Side-chain edits in a nanobody designed against a Sel1 repeat-containing protein

The target was a Sel1 repeat-containing protein from Stenotrophomonas, possibly a single domain of it: MNLPTQMTTVFERLLNDGQITAALEHIRAHLDSDSGEAVFLAAHLSISGETSEVFEEHSIRQLRAAAAKSYAPAILQLGMRYLFGDSVEIDVARAATCFKSAAEAGYPPAMYEYGLALLHGKGVKQARTEARAWIRRAAEGGDETAQEFVLAYGLMHAGD

The starting nanobody, numbered sequentially like the target, was: QVQLVESGGGLVQAGGSLRLSCAASGYTRIIQSTGWYRQAPGKERELVAGITSSSGSTYYADSVKGRFTISRDNAKNTVYLQMNSLKPEDTAVYYCAAKSLLLPSTKYWGQGTQVTVSS

This is the structural model for those sequences.
């Protein structure tokens, strides 16, 4: 299972309602079966009394584990960490590889990020035509940021 | 629920400055990034500036680069937009929006705050 399911939608709703224990219970059986989605969701839960440093240590481990299971949102998030050096050394080439992998798995947010990397030649050789195609696919797949980019690109670059 | 509330809009003369605030509440740990958007009458909403929750990396639209600065105060869960050298074409409703780490294809939106720049 490489893409988010209703499990993620329910999990986020429970967090938004302040129901942390219910959110954990919602994914518990799937953690027992080592689901990449469930592991990724668990990476966003903090336990009572832990410091930010302790949280970040286990969160990055869970993120890497979910990415190793080919869960596209985890691969994207790991790529963003390489892009900004968040708990890892900056590695823009590895970031672009992560974005490409998650984009090819059909994950619209990753299609947008890979498109940006191609547009600006960040970690990958610049390829503007391919970049716009990926961003258009992200927009068609429901990514709001990509949809806004497509509208702004047309408005700001009227000749394109 | 993650909720965003903007403040700091108003009427200002061209060349003036304003600072907008976007205060977040709820389970903010899932916020990946926060951005400021604007929508002028009869135009599409456009991205103005953004900041990531992790490293604090920023980005800006070309039309505001050098004039606007986005920043954050993590203790207050608040993102700011400092707007300097304001022009009449900056007149718009300004919205903040936050992307979720879990479902980043859609955003949480604020109600918006009006900024009017007079000649």
């Amino acid at each position: 299972m490489n893409l988010p399911t209703q499990m993620t939608t329910v999990f986020e709703r429970l967090l938004n309602d302040g129901q942390i224990t219910a959110a954990l219970e919602h994914i518990r059986a799937h953690l027992d079966s080592d689901s990449g989605e469930a592991v990724f969701l668990a990476a966003h839960l903090s336990i009572s009394g832990e410091t930010s440093e302790v949280f970040e240590e286990h969160s990055i481990r869970q993120l890497r584990a979910a990415a190793a299971k080919s869960y596209a949102p985890a691969i994207l998030q790991l790529g963003m960490r390489y892009l900004f050096g968040d708990s890892v050394e900056i590695d823009v080439a590895r970031a672009a590889t992560c974005f490409k992998s998650a984009a090819e798995a059909g994950y619209p947010p990753a299609m947008y990020e890979y498109g940006l990397a191609l547009l600006h030649g960040k970690g990958v050789k610049q390829a503007r035509t391919e970049a716009r195609a990926w961003i258009r696919r992200a927009a068609e797949g429901g990514d709001e940021t990509a949809q806004e980019f497509v509208l702004a690109y047309g408005l700001m670059h009227a000749g394109d | 629920q993650v909720q965003l509330v903007e403040s700091g809009g108003g009427l200002v003369q061209a060349g003036g400055s304003l600072r907008l605030s976007c205060a977040a509440s709820g389970y903010t740990r899932i916020i990946q990034s926060t951005g400021w958007y604007r929508q002028a009458p009869g135009k599409e909403r456009e991205l103005v500036a953004g900041i990531t929750s992790s490293s604090g990396s920023t980005y800006y639209a070309d039309s505001v680069k050098g004039r606007f600065t986005i920043s954050r105060d993590n203790a207050k869960n608040t993102v700011y937009l400092q707007m300097n050298s304001l022009k009449p074409e900056d007149t718009a409703v300004y919205y903040c929006a936050a992307k979720s780490l879990l479902l980043p294809s859609t955003k949480y939106w604020g109600q918006g705050t009006q900024v009017t720049v007079s000649s």

All structures, and every gain, loss or lack of change in binding, were computed rather than measured.

In the first round, when I30T was introduced into CDR1, predicted binding declined. Isoleucine had rested against target E12, whereas threonine only grazed target L15 and H44, and the backbone of binder V2 lost its hydrogen bond to target N16. The smaller, more polar side chain probably filled this site less well.

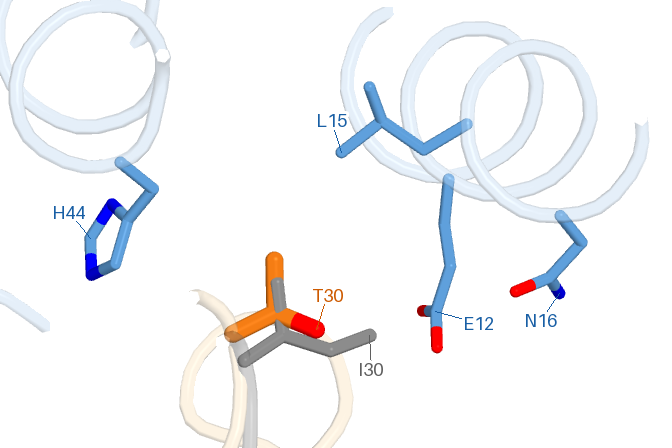
I30T beside target E12, L15, N16 and H44, with the old side chain in gray, the new one in orange and target residues in blue. Only one of the repeated predictions is pictured each time, with dashes for its possible hydrogen bonds; a bond that most other predictions lack is treated as absent in the text.

In the second round, L103Q in CDR3 appeared to boost predicted binding. Leucine had lain against target T8 and E12. Glutamine kept the T8 contact and hydrogen-bonded to target T9 and E12, suggesting that its amide suited this polar helical surface. Binder R29 also gained a hydrogen bond to target S46. The edit was carried forward.

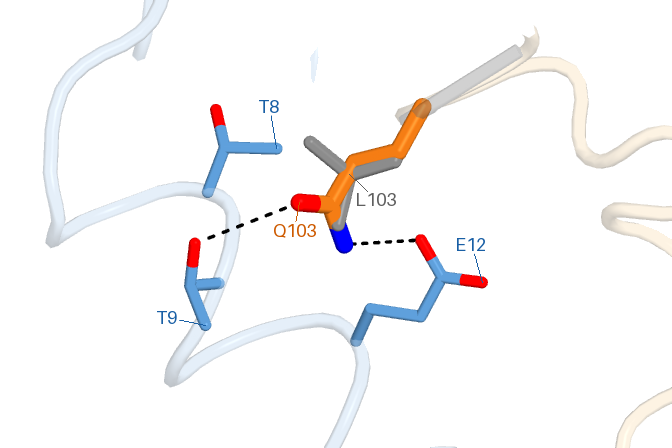
L103Q with target T8, T9 and E12.

The modelled interface after T52W in CDR2, with S100Y and L102H in CDR3, was far less stable. Previously, T52 had touched target F84, S100 had hydrogen-bonded to target E12, and L102 had nestled among target F11, E12, F40, L41 and H44. Polar histidine may have suited that largely hydrophobic pocket poorly, but the variant could not be placed reliably, so no single edit could be blamed.

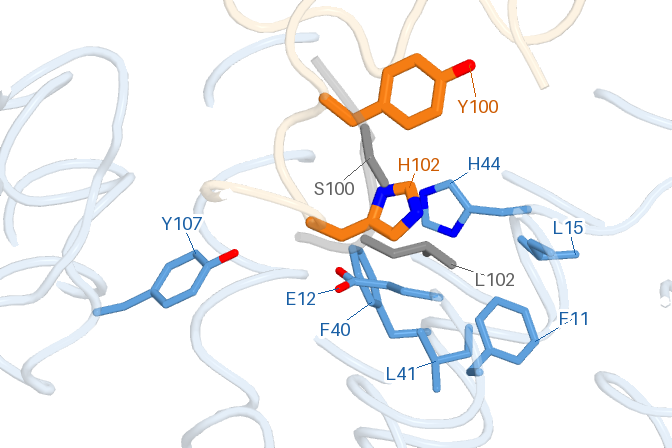
L102H and S100Y with target F11, E12, L15, F40, L41, H44 and Y107.

When Q32M in CDR1 and L101V in CDR3 entered the best design so far, predicted binding improved, and both were kept. Glutamine had made no consistent contact, and methionine only brushed target Q77 and M80. Valine met target H44 and Q77, as leucine had. These small differences did not explain the gain.

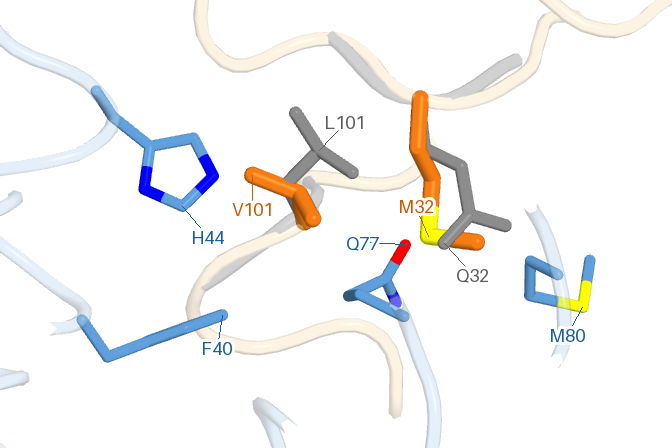
L101V and Q32M with target F40, H44, Q77 and M80.

In the fifth round, S54Y in CDR2 and S105Y in CDR3 appeared to compromise predicted binding severely. Y54 lay against target M80, F84 and D86, while Y105 spread across target Y107, P108, P109, G142 and D143 and retained a backbone hydrogen bond to target E144. However, the serines' hydrogen bonds, from S54 to target D86 and from S105 to target D143, disappeared. Broader contact apparently did not compensate.

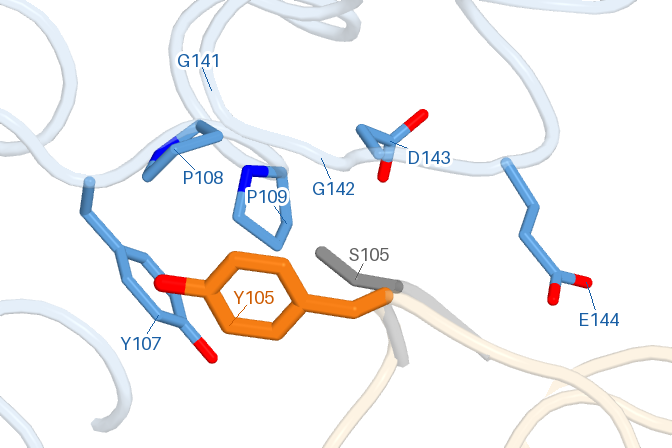
S105Y with target Y107, P108, P109, G141, G142, D143 and E144.

The interface after S54P, S100P and L102F was predicted to be much less stable. Proline, lacking a hydroxyl, gave up the hydrogen bond to target D86 at position 54 and that to target E12 at position 100. Phenylalanine kept leucine's pocket contacts and reached target T8 and L15, but binder K99, V101 and Q103 lost their respective contacts with target T145, Q77 and T8. The rigid prolines or the bulkier ring may have displaced CDR3.

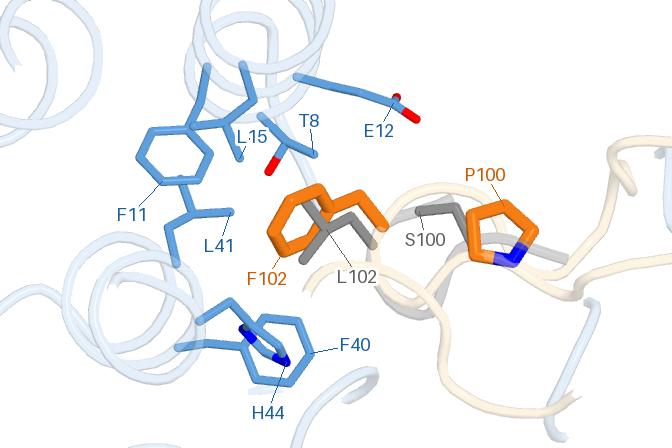
L102F and S100P with target T8, F11, E12, L15, F40, L41 and H44.

When T52R, L102I and S105G were introduced, predicted binding held roughly steady, and the best design so far was retained. Arginine kept the contact with target F84, reached M80 and formed a salt bridge with D86. Isoleucine held only target F11 and L41, and glycine released target D143 while preserving the backbone bond to E144. Gains in CDR2 may have offset losses in CDR3.

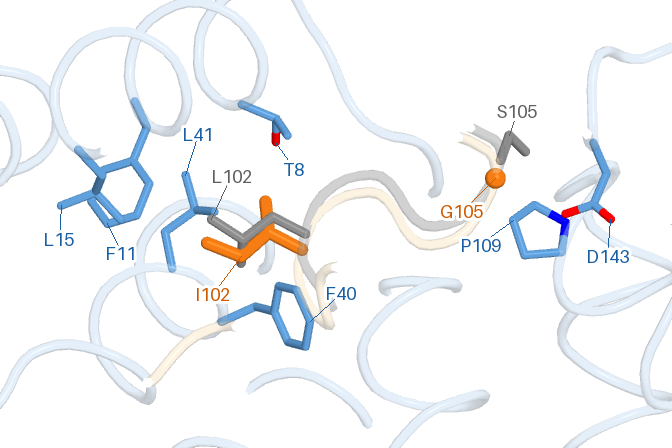
L102I and S105G with target T8, F11, L15, F40, L41, P109 and D143.

In the eighth round, V101L, Q103L and S105N appeared to weaken predicted binding greatly. The first two reversed earlier edits: L101 kept the same partners, but L103 could not hydrogen-bond to target T9 or E12. Asparagine merely skimmed target G142, D143 and E144, losing even the backbone bond that tyrosine and glycine had preserved. Both losses of polar contact probably contributed.

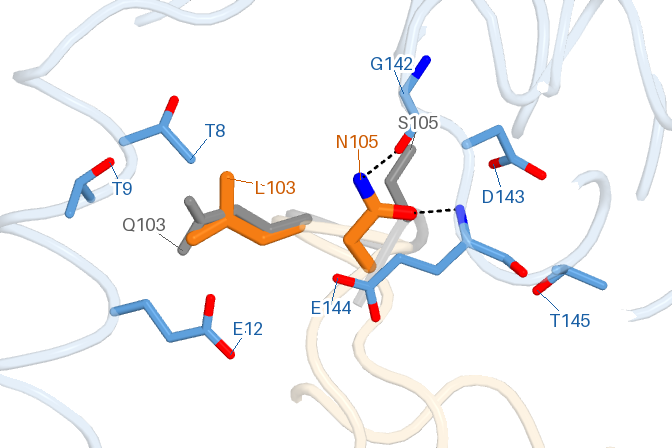
S105N and Q103L with target T8, T9, E12, G142, D143, E144 and T145.

The modelled interface after R29G in CDR1, together with V101L and S105N, was far less stable. Glycine removed a side chain that had lain against target S46 and F55, and the other edits repeated changes from the preceding round. No dependable placement emerged, leaving the cause unresolved.

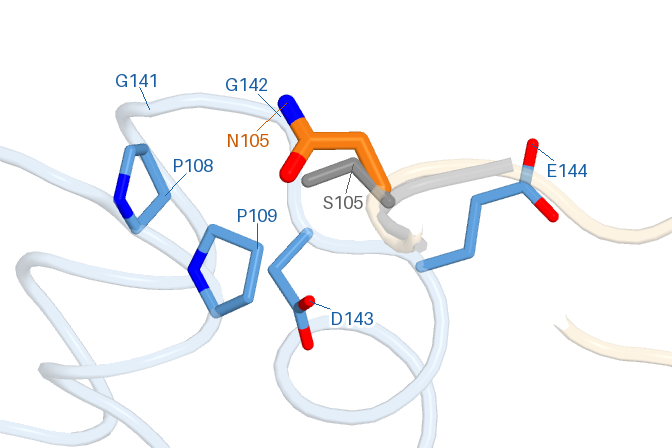
S105N with target P108, P109, G141, G142, D143 and E144.

When L102F, P104Y and S105T were introduced into CDR3, predicted binding fell steeply. F102 added target T8 to its contacts, and Y104 added target P108 to proline's partners, Y107 and P109. Threonine, however, lost the hydrogen bonds to target D143 and E144. Binder K99 gained a salt bridge with target D143, but CDR2 contacts with target F84 and D86 were lost, suggesting that the bulkier loop had shifted the nanobody.

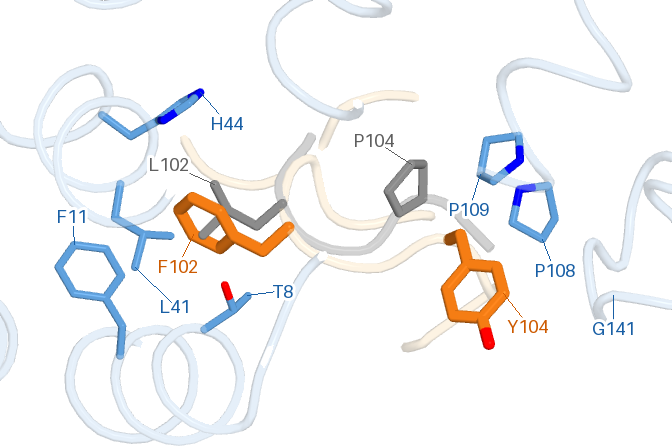
L102F and P104Y with target T8, F11, L41, H44, P108, P109 and G141.

In the eleventh round, S55H in CDR2, with S100A and T106V in CDR3, appeared to compromise predicted binding badly. Histidine leaned on target D86, where serine had only grazed target F84, and valine preserved threonine's contact with target E144. Alanine could not hydrogen-bond to target E12, and binder Q103 slipped from target T8. Losing the S100 hydroxyl was again a plausible, though unisolated, cause.

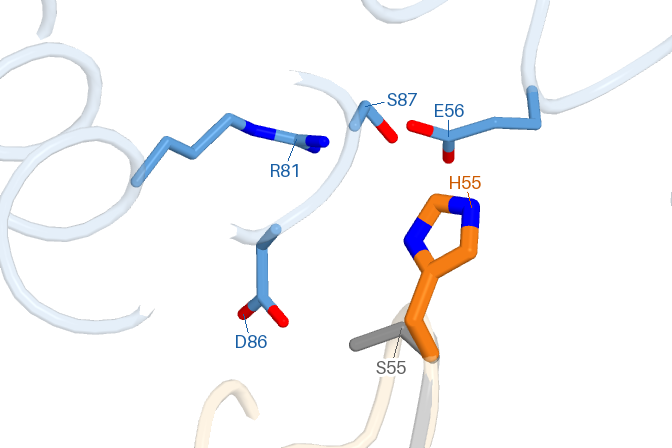
S55H with target E56, R81, D86 and S87, the old binder superimposed on the new pose.

The interface after Y27W in CDR1, S57L in CDR2 and Q103L was computed to be much less stable. Tryptophan still covered target L15 and I20 but lacked tyrosine's hydrogen bonds to the backbone of target H44 and S46. Position 57 moved from target F84 to H120, and L103 again forfeited glutamine's hydrogen bonds. Binder S54 also lost its bond to target D86, so the disturbance seemed widespread.

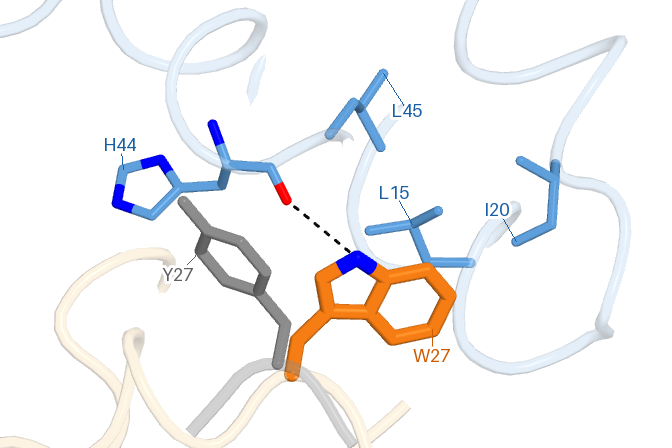
Y27W with target L15, I20, H44 and L45, the old binder superimposed on the new pose.

When I30W was introduced alone, predicted binding declined sharply. Isoleucine had contacted target E12, but the variant had no reliable bound arrangement. Since the smaller threonine had also fared worse, this site probably favored a hydrophobic side chain of intermediate size.

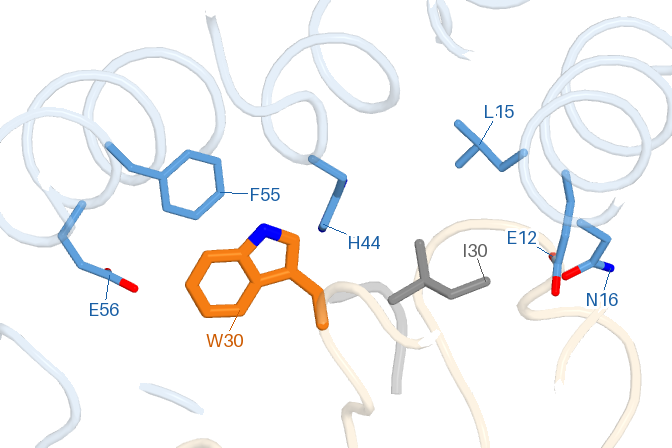
I30W with target E12, L15, N16, H44, F55 and E56, the variant superimposed on the earlier design's pose.

In the fourteenth round, I30L, T52W and the CDR3 edit K107L appeared to strengthen predicted binding, and all were carried forward. L30 settled against target L15 and H44, while W52 covered target M80 as well as F84, matching nonpolar side chains to largely nonpolar surfaces. L107 exchanged lysine's hydrogen bond to target T145 and salt bridge with E148 for packing and a backbone hydrogen bond with E144. The framework took over target E148, through contacts from Y37 and W109 and a salt bridge from R45, although binder Q1 released target N16. Credit could not be divided among the edits.

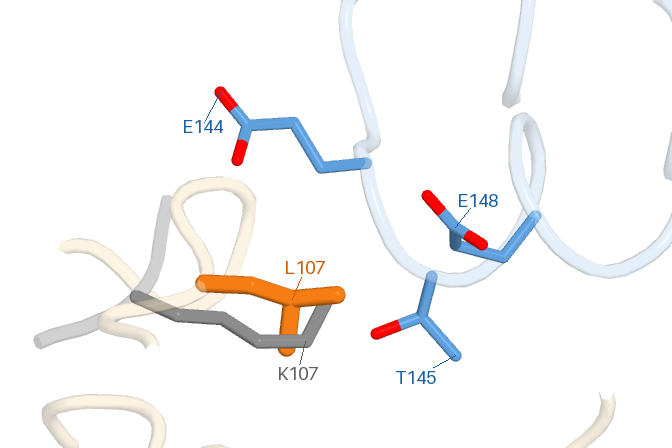
K107L with target E144, T145 and E148.

The modelled interface after L107T was far less stable. Threonine scarcely reached target E144 and lost the backbone bond, while binder Y37 and W109 left target E148 and binder L30 left target H44. Leucine's longer nonpolar side chain probably helped seat both CDR3 and the neighboring framework.

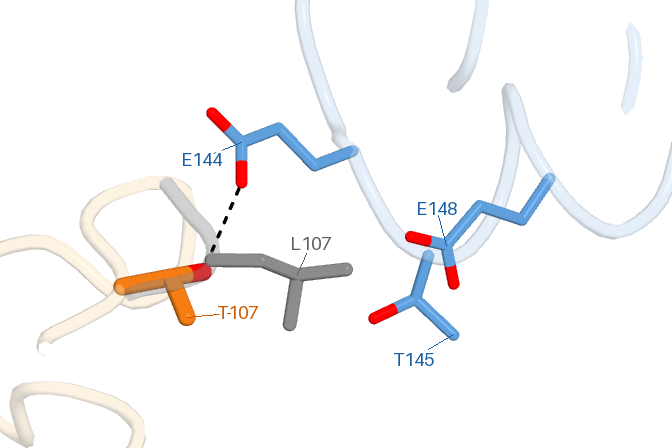
L107T with target E144, T145 and E148.

The best design overall came from the fourteenth round and carried I30L, Q32M, T52W, L101V, L103Q and K107L. Its interface was confidently modelled, and it was predicted to bind far better than the starting nanobody: QVQLVESGGGLVQAGGSLRLSCAASGYTRLIMSTGWYRQAPGKERELVAGIWSSSGSTYYADSVKGRFTISRDNAKNTVYLQMNSLKPEDTAVYYCAAKSVLQPSTLYWGQGTQVTVSS

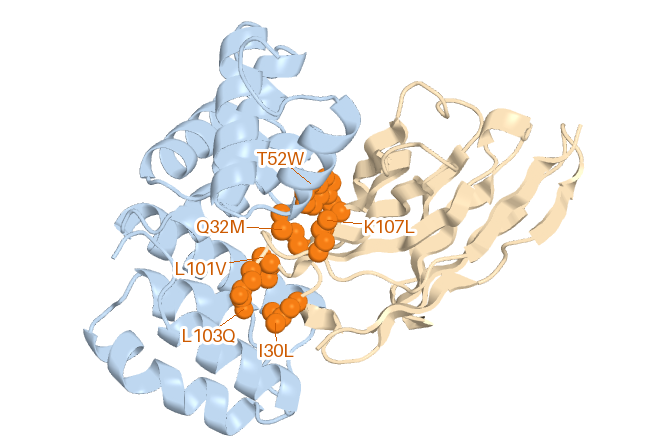
The whole final complex, with the target in pale blue, the binder in pale orange and side chains differing from the start as orange spheres.

Taken together, the predictions favored a CDR3 that combined moderately sized hydrophobic residues with well-placed polar ones. Binder L102 occupied the pocket around target F11, F40, L41 and H44, with V101 alongside. Binder S100 and Q103 hydrogen-bonded to target E12, S105 engaged target D143 and the E144 backbone, and L107 lay against target E144 while the framework held E148. Outside CDR3, the predictions favored Y27 and a medium-sized aliphatic residue at position 30 near target L15, a large side chain at position 52 over target M80 and F84, and serine at position 54 for target D86.

Single edits supported glutamine over leucine at binder position 103 and argued against threonine or tryptophan at 30 and threonine at 107. Less directly, combined edits argued against rings at 102, anything larger than serine at 105, and removal of the hydroxyls of Y27, S54 and S100. The predictions did not favor extra contact surface when it came at the expense of these hydrogen bonds.